# Nanobody mutations against a Methylophilaceae cytochrome c domain

## Sequences and site

The target, from a cytochrome c domain-containing protein of Methylophilaceae: MNGAPKFQNNRDWASIIKEGKIHVIAEAYNGVRKMPAKGGKPDLTLEDFSGALIYMVNASGGNWSTPTEQEYIKIKNKLSKLSSKK

The starting nanobody: QVQLVESGGGLVQAGGSLRLSCAASGFTSPIFSMHWYRQAPGKEREWVAAIIVVNGRTHYADSVKGRFTISRDNAKNTVYLQMNSLKPEDTAVYYCNVDSLRSSLTFTDYWGQGTQVTVSA

Backbone model:
């Protein structure tokens, strides 16, 4: 099984799906945008990242739809809070 | 075991074309994106093009936009780089790079061994 649970954060996709679309997208995107760019590689938009993550989640047993405009507002709000932390 | 096998490099005259291929196999985690990078002698490795697996959206470095086209074959996990209107400045080793998203929500990338492209004046 792709992404089988047993390493780093001690999570599996079932546990990740249970955390909810908004939380997971915000946390994962926050982690990605803090990584150093490699060789001029372009930054992903939140929308592109969300689509790819949802695809992976649905391939692993989830049933998430594309975020609505209201869901993106909630994701952006959570990202703002994560960015100000520390 | 993950393998990335590049092919299609060679010697070509300026203005010519080449098509690079990268066959990806052995992945146990979903592939997020596939990329081409290049490294000319004495230079840092630079990003060339990307394709996002789920939606097929493509991105290009300014130096190759309009001349190069990245594409992939979903059925075979193979990414291509069609390189047209080649210039001597495109001479480099071209590397395939694949980003995979793990269940820890951490990206892990993989690299091929590279294929040489030489563009003569």
């Amino acid at each position: 099984m792709n992404g089988a649970p047993k390493f780093q954060n001690n999570r599996d996709w079932a546990s990740i799906i249970k955390e909810g679309k908004i939380h997971v997208i915000a946390e994962a995107y926050n982690g990605v945008r803090k990584m150093p760019a490699k060789g001029g590689k372009p930054d992903l938009t939140l929308e592109d990242f969300s689509g790819a993550l949802i695809y992976m989640v649905n391939a692993s047993g989830g049933n998430w739809s594309t975020p609505t405009e209201q869901e993106y507002i909630k994701i952006k709000n959570k990202l703002s809070k994560l960015s100000s932390k520390k | 075991q993950v393998q990335l096998v590049e092919s299609g490099g060679g010697l070509v005259q300026a203005g010519g074309s080449l098509r690079l291929s990268c066959a990806a196999s052995g992945f146990t985690s979903p592939i997020f994106s596939m990329h081409w990078y290049r490294q000319a002698p004495g230079k840092e490795r630079e990003w060339v093009a990307a394709i996002i697996v789920v939606n097929g959206r493509t991105h290009y470095a300014d130096s190759v936009k309009g001349r190069f086209t990245i594409s992939r074959d979903n059925a075979k996990n193979t990414v291509y780089l069609q390189m047209n209107s080649l210039k001597p400045e495109d001479t480099a080793v071209y590397y395939c790079n694949v980003d995979s998203l793990r269940s820890s929500l951490t990206f892990t990338d993989y690299w091929g061994q590279g294929t040489q492209v030489t563009v003569s004046a």

The target site combines helical residues, including Trp13, Val24, Ala28, Val32 and much of Asp48–Met56, with loops near the N-terminus and from Met35 to Thr45. Numbering is sequential along each chain rather than by an antibody scheme. All structures and effects on binding are model predictions, untested by experiment.

Mutations are always in the binder, and each variant is compared with the template, the best design so far. The first template is the starting nanobody, which has no reliable pose and thus no assignable contacts.

## The binding loops and the helical face

The first variant combines Phe32→Asn in CDR1 with Leu101→His in CDR3. It is inferior by the score, and its placement stays uncertain. Both mutations make hydrophobic positions polar, which may reduce the surface available for packing.

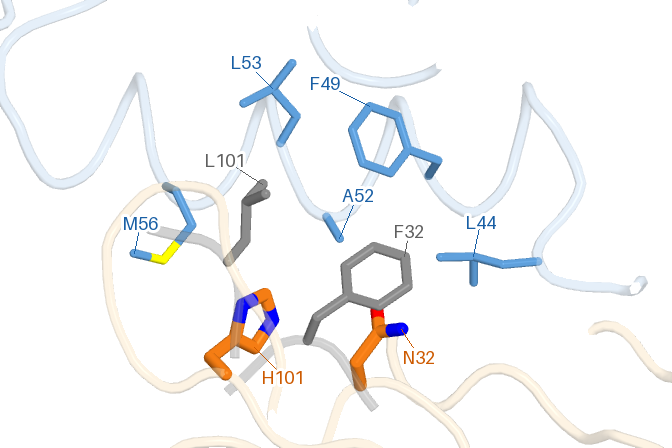
Phe32→Asn and Leu101→His near target Leu44, Phe49 and Met56, with old side chains gray, new ones orange and target residues blue. Dashes in these pictures mark polar contacts in a single prediction; only those that persist from model to model count as bonds in the text.

Phe32→Gly, Arg57→Lys, Leu101→Val and Thr106→Ile are next applied together. Predicted affinity is lower, again without a dependable pose. Removing the aromatic ring could contribute, but the four effects cannot be separated.

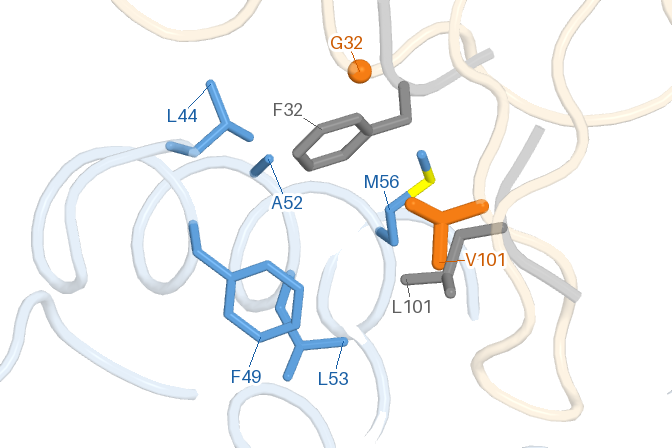
Phe32→Gly and Leu101→Val near target Leu44, Phe49, Leu53 and Met56.

Ile52→Tyr places an aromatic ring in CDR2. The mutation is predicted to be harmless but brings no clear gain, so it is not kept. The tyrosine rests against target Leu44, a contact that appears insufficient by itself.

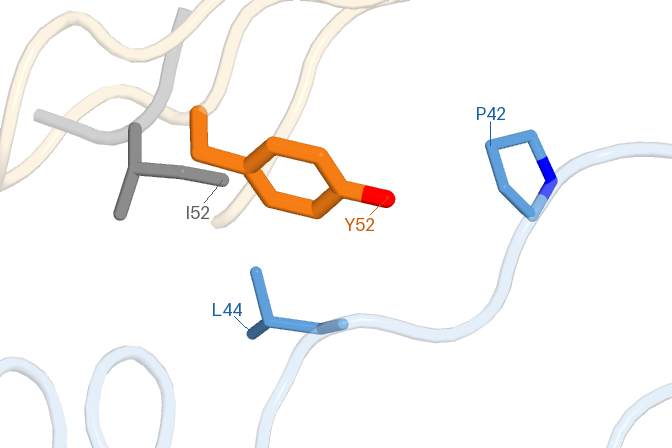
Ile52→Tyr beside target Pro42 and Leu44.

Phe27→Val shrinks a CDR1 side chain, while Leu101→Arg adds charge to CDR3. The pair is predicted to be harmful. The pose remains unresolved, so contacts offer no explanation.

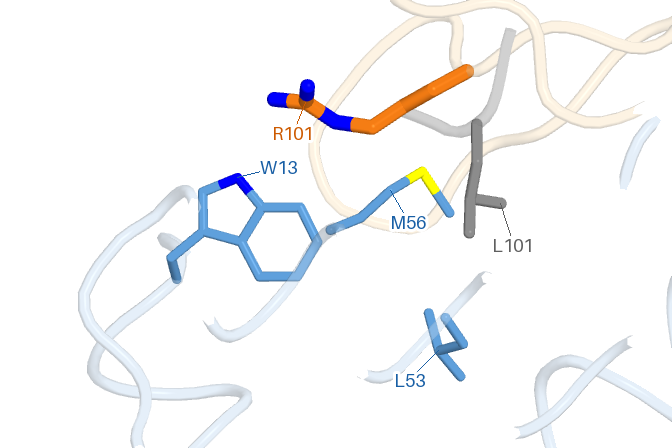
Leu101→Arg near target Trp13, Leu53 and Met56.

Leu101→Met and Ser103→Pro both alter CDR3. This variant is superior by the score and becomes the template. It adopts a defined pose, with Met101 against target Phe49 and Met56, and Pro103 against target Asp12 and Trp13. Flexible methionine may fit the nonpolar surface while proline stiffens the loop, although neither is tested alone.

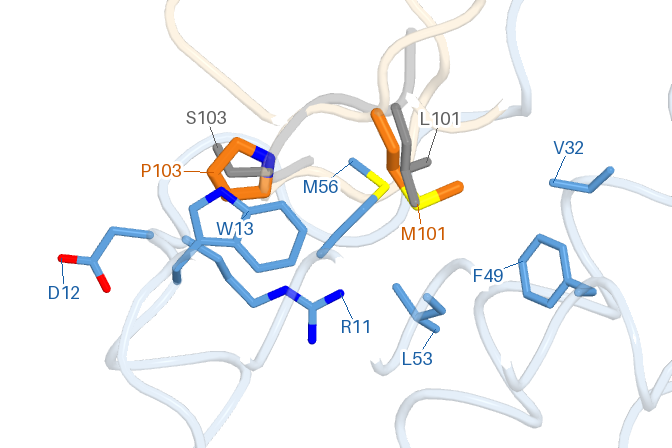
Leu101→Met and Ser103→Pro among target Asp12, Trp13, Phe49 and Met56.

Met101→Leu and Pro103→Ser reverse those mutations, replacing the residues that meet target Phe49, Met56, Asp12 and Trp13. They are joined by Thr106→Ser and Thr108→Ser, at positions without stable contacts. The combination is predicted to be damaging. The pose becomes uncertain again, consistent with a need for at least one of Met101 and Pro103.

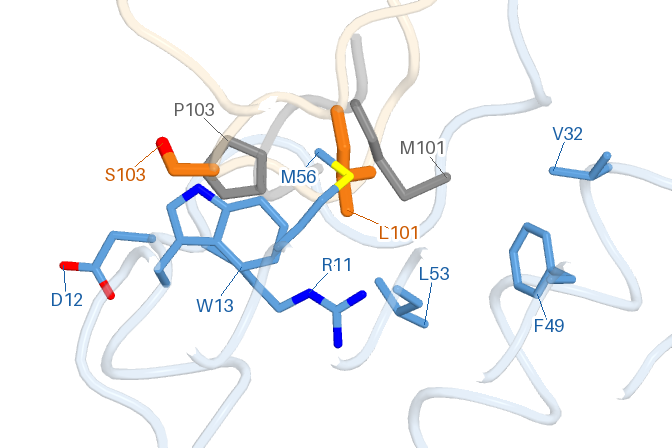
Met101→Leu and Pro103→Ser overlaid on the template's pose, near target Trp13, Phe49 and Met56.

Arg57→Ile replaces a salt-bridge partner of target Asp48, and Leu105→Ala shortens a side chain lying on target Ile16, Val24 and Ala28. Predicted affinity falls, and the binder has no reliable placement. This template may be unable to spare both sets of contacts at once.

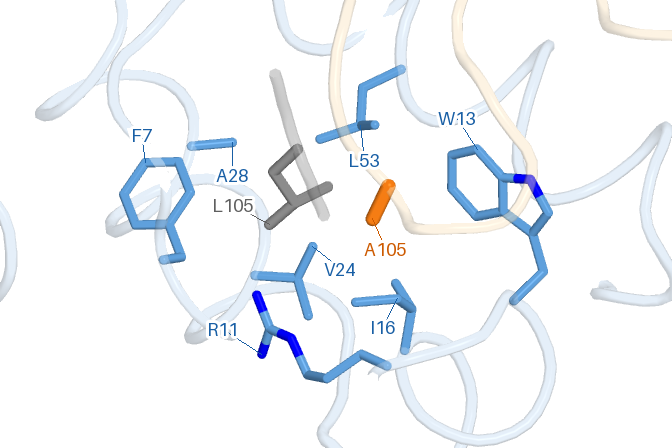
Leu105→Ala overlaid on the template's pose, near target Ile16, Val24 and Ala28.

Leu105→Gly alone removes the side chain from that same patch. The variant is far inferior by the score, with no defined pose. Glycine leaves not even a methyl group for packing and frees the backbone, either of which could unsettle CDR3.

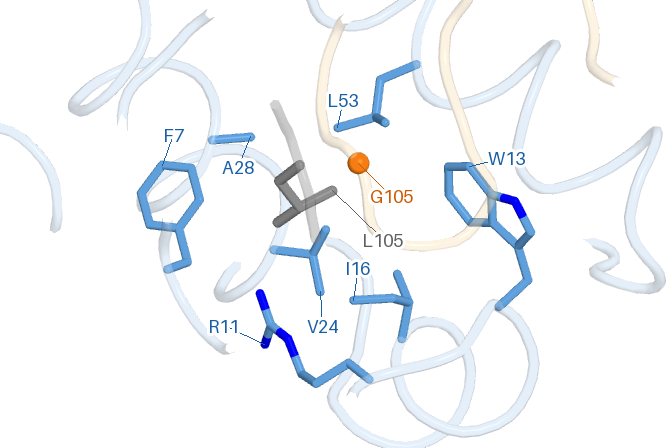
Leu105→Gly overlaid on the template's pose, near target Ile16, Val24 and Ala28.

## CDR2 and the target's Pro42–Ala52 stretch

The next variant carries Ala50→Leu, Ile52→Tyr, Arg57→Ile and Arg102→Pro. In the template, Ala50 has no stable contact, Ile52 touches target Leu44, Arg57 pairs with target Asp48, and Arg102 grazes target Trp13. The set is predicted to be advantageous and is carried forward.

The pose shifts. Tyr52 now lies on target Asp48, Phe49 and Ala52, and Ile57 packs on Asp48 without a salt bridge. Leu50 brushes target Pro42 and Leu44, as Pro102 does Ile16. Elsewhere, binder Met101 gains target Leu53, Phe32 leaves Leu44, and Asn55 exchanges a hydrogen bond to Asp48 for packing on Ala52. Broader nonpolar contact may outweigh the lost polar bonds. Tyr52 was neutral alone and Ile57 appeared in an inferior variant, so their value may depend on context.

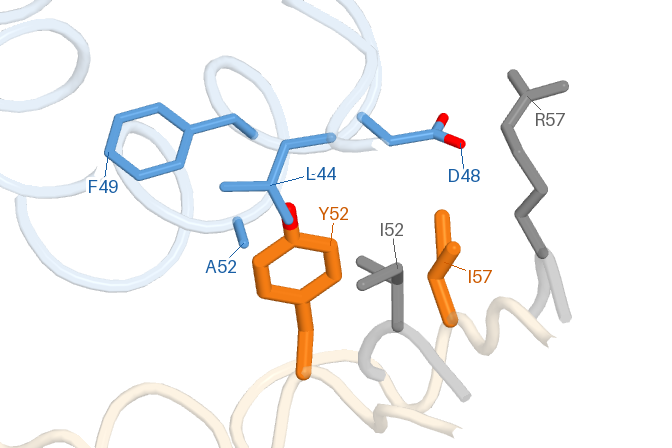
Ile52→Tyr and Arg57→Ile beside target Leu44, Asp48, Phe49 and Ala52.

Asn55→Thr changes a residue touching target Ala52, and Leu105→Ala trims one now touching target Ile16 and Val24. Predicted affinity is higher, and both mutations enter the template. Thr55 retains Ala52, while Ala105 retains only Val24. Binder Leu50 settles onto target Leu44, Tyr52 forms a hydrogen bond to that residue's backbone, and binder His59 reaches target Thr45. The benefit may come from closer seating of CDR2, and the shifted pose evidently accommodates alanine at 105.

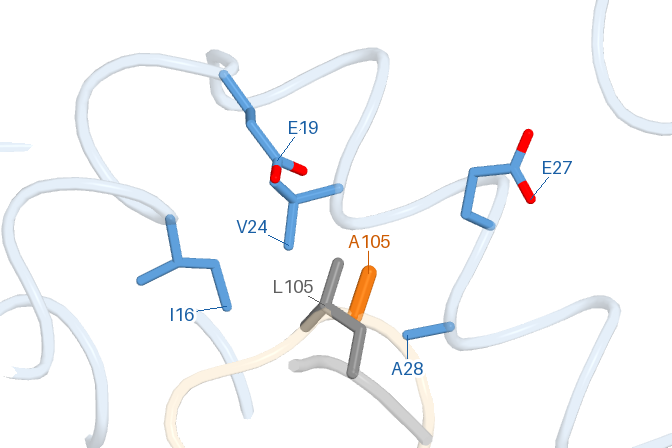
Leu105→Ala near target Ile16, Val24 and Ala28.

Leu50→Phe enlarges the side chain resting on target Leu44. It is predicted to be severely damaging. The ring touches both Pro42 and Leu44 of the target, but the Tyr52 hydrogen bond disappears, as do the contacts of binder Trp47 with target Asp43 and binder His59 with target Thr45. The extra bulk probably pushes this target loop away from its other partners.

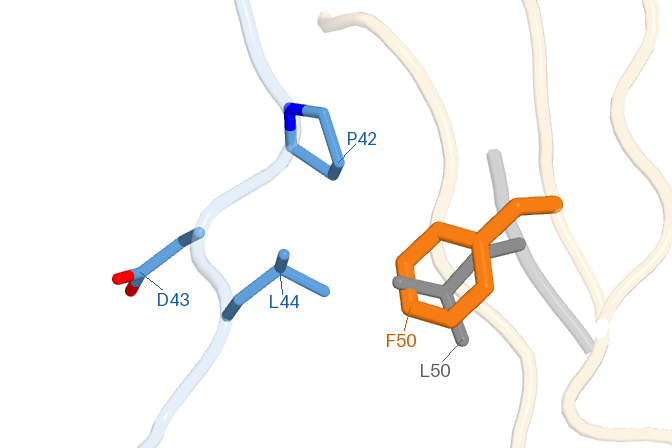
Leu50→Phe beside target Pro42, Asp43 and Leu44.

## Contacts around target Phe49 and Met56

Phe32→Met replaces a ring that packs on target Phe49, Ala52, Leu53 and Met56. The variant is inferior by the score. Methionine reaches the same residues, yet binder Pro103 loses target Asp12, and binder Phe107 loses target Ala28 and Phe49. The rigid ring may therefore help position CDR3 as well as cover the helix.

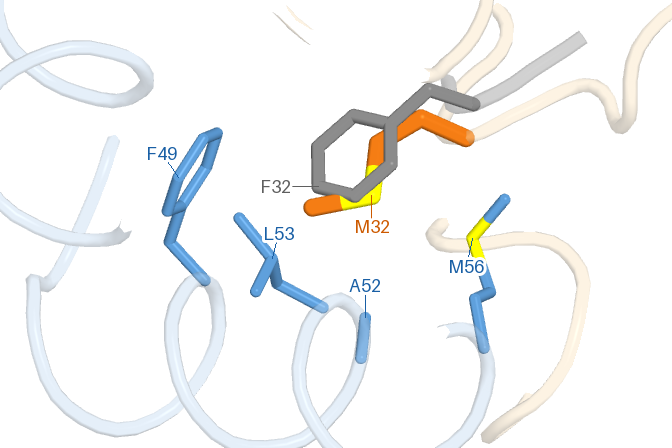
Phe32→Met against target Phe49, Ala52, Leu53 and Met56.

Phe107→Trp enlarges a ring contacting target Ala28, Val32 and Phe49, while Asp109→Leu removes a charge beside target Met35. Together they are predicted to be harmful. Trp107 keeps the old contacts, adds target Gly31 and Met35, and hydrogen-bonds to the Ala28 backbone, while Leu109 still touches Met35. These contacts do not account for the decline.

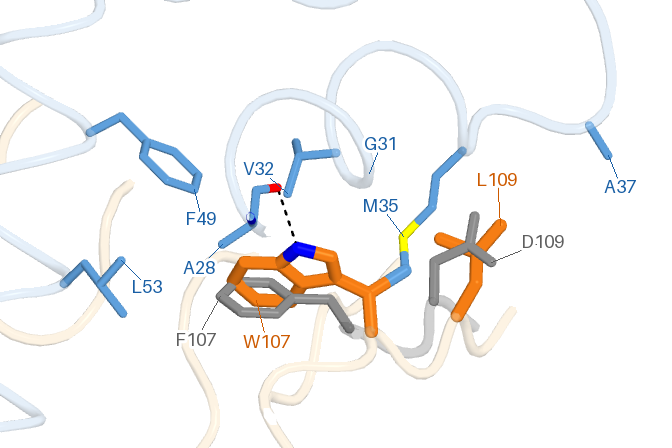
Phe107→Trp and Asp109→Leu near target Ala28, Val32, Met35 and Phe49.

Phe32→Ile, Thr55→Phe, Asn97→Tyr and Pro102→Gly span all three loops. Phe32 covers the target's Phe49–Met56 patch, Thr55 touches its Ala52, Asn97 hydrogen-bonds to its Lys38, and Pro102 lightly contacts its Trp13. Predicted affinity is much lower, and no reliable pose remains. Loss of the ring at 32, crowding at 55 or 97, and a looser CDR3 are all possible causes.

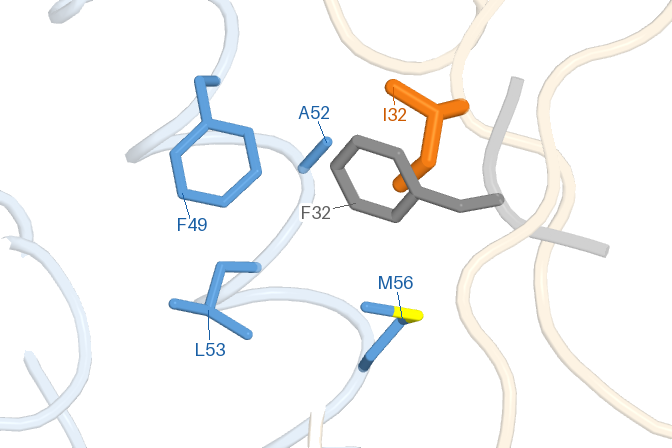
Phe32→Ile near target Phe49, Ala52, Leu53 and Met56.

Another variant combines Leu50→Ala, Tyr52→Ile, Val54→Pro and Ala105→Gly. Leu50 and Tyr52 hold target Leu44, with Tyr52 also covering Asp48, Phe49 and Ala52. Val54 meets target Ala52, Tyr55 and Met56, and Ala105 meets target Val24. The result is far inferior by the score and cannot be placed with confidence. It probably dismantles much of the CDR2 surface, although glycine at 105 alone was very harmful in an earlier template.

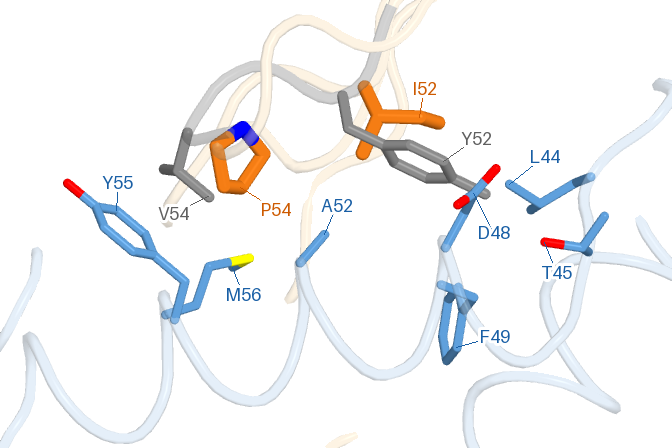
Val54→Pro and Tyr52→Ile near target Leu44, Phe49, Ala52 and Tyr55.

## CDR3 beside target Trp13 and Met35

Pro103→Tyr changes the residue lying on target Asp12 and Trp13. It is predicted to be tolerated, with essentially no change, and the template keeps proline. Tyrosine preserves both contacts and adds target Pro5, while binder Asp109 gains a salt bridge to target Lys38. The position seems to accept either ring, with no net benefit from the added contacts.

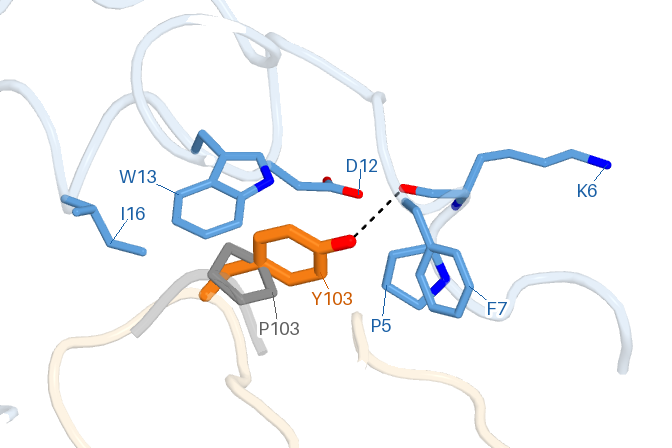
Pro103→Tyr beside target Pro5, Asp12 and Trp13.

Asp99→Leu replaces an acid that forms a salt bridge with target Lys38. The mutation is predicted to be helpful and is retained. Leucine packs on target Val32 and Met35. A nonpolar side chain probably suits these neighbors better than a carboxylate, which is costly to strip of water even when paired.

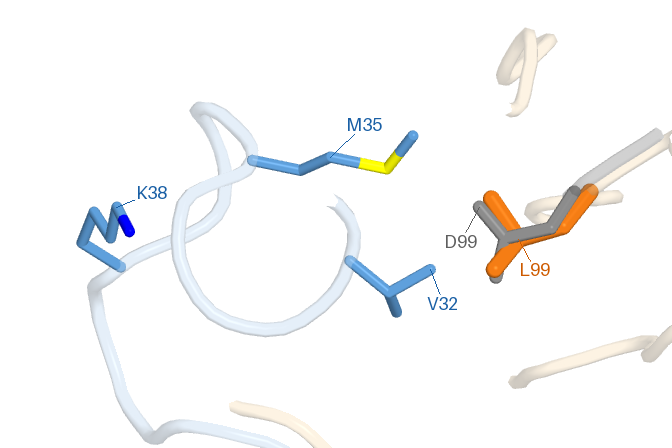
Asp99→Leu among target Val32, Met35 and Lys38.

## The assembled interface

The Asp99→Leu variant is the best design overall. It also carries Ala50→Leu, Ile52→Tyr, Asn55→Thr, Arg57→Ile, Leu101→Met, Arg102→Pro, Ser103→Pro and Leu105→Ala. It is far superior to the start by the score, although its predicted interface is only moderately confident.

Its sequence is: QVQLVESGGGLVQAGGSLRLSCAASGFTSPIFSMHWYRQAPGKEREWVALIYVVTGITHYADSVKGRFTISRDNAKNTVYLQMNSLKPEDTAVYYCNVLSMPPSATFTDYWGQGTQVTVSA

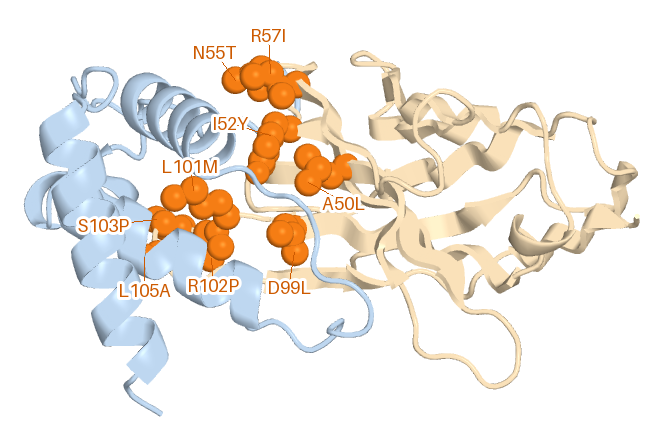
The final complex, with the target pale blue, the binder pale orange and side chains that differ from the start as orange spheres.

The predictions favor well-fitted nonpolar coverage of the target's helices. Binder Phe32, Met101 and Phe107 converge on target Leu53 and between them cover Trp13, Ala28, Val32, Phe49 and Met56. Position 32 does better with phenylalanine than with methionine, position 99 prefers leucine to aspartate beside target Val32 and Met35, and position 103 accepts proline or tyrosine against target Trp13.

In CDR2, the favored arrangement has a medium-sized leucine at 50 on target Leu44 and a tyrosine at 52 that packs on the helix while hydrogen-bonding to the Leu44 backbone. Binder Val54 and Thr55 cover target Ala52, while Ile57 and His59 meet target Asp48, the histidine through a hydrogen bond. Most of these are supported only in combination or by the modelled contacts.

The predictions argue against phenylalanine at binder position 50 and glycine at 105 and, less directly, against polar or charged residues at 32 and 101. Salt bridges from positions 57 and 99 appear dispensable where packing replaces them, and a larger side chain is a poor trade when it costs its neighbors their contacts.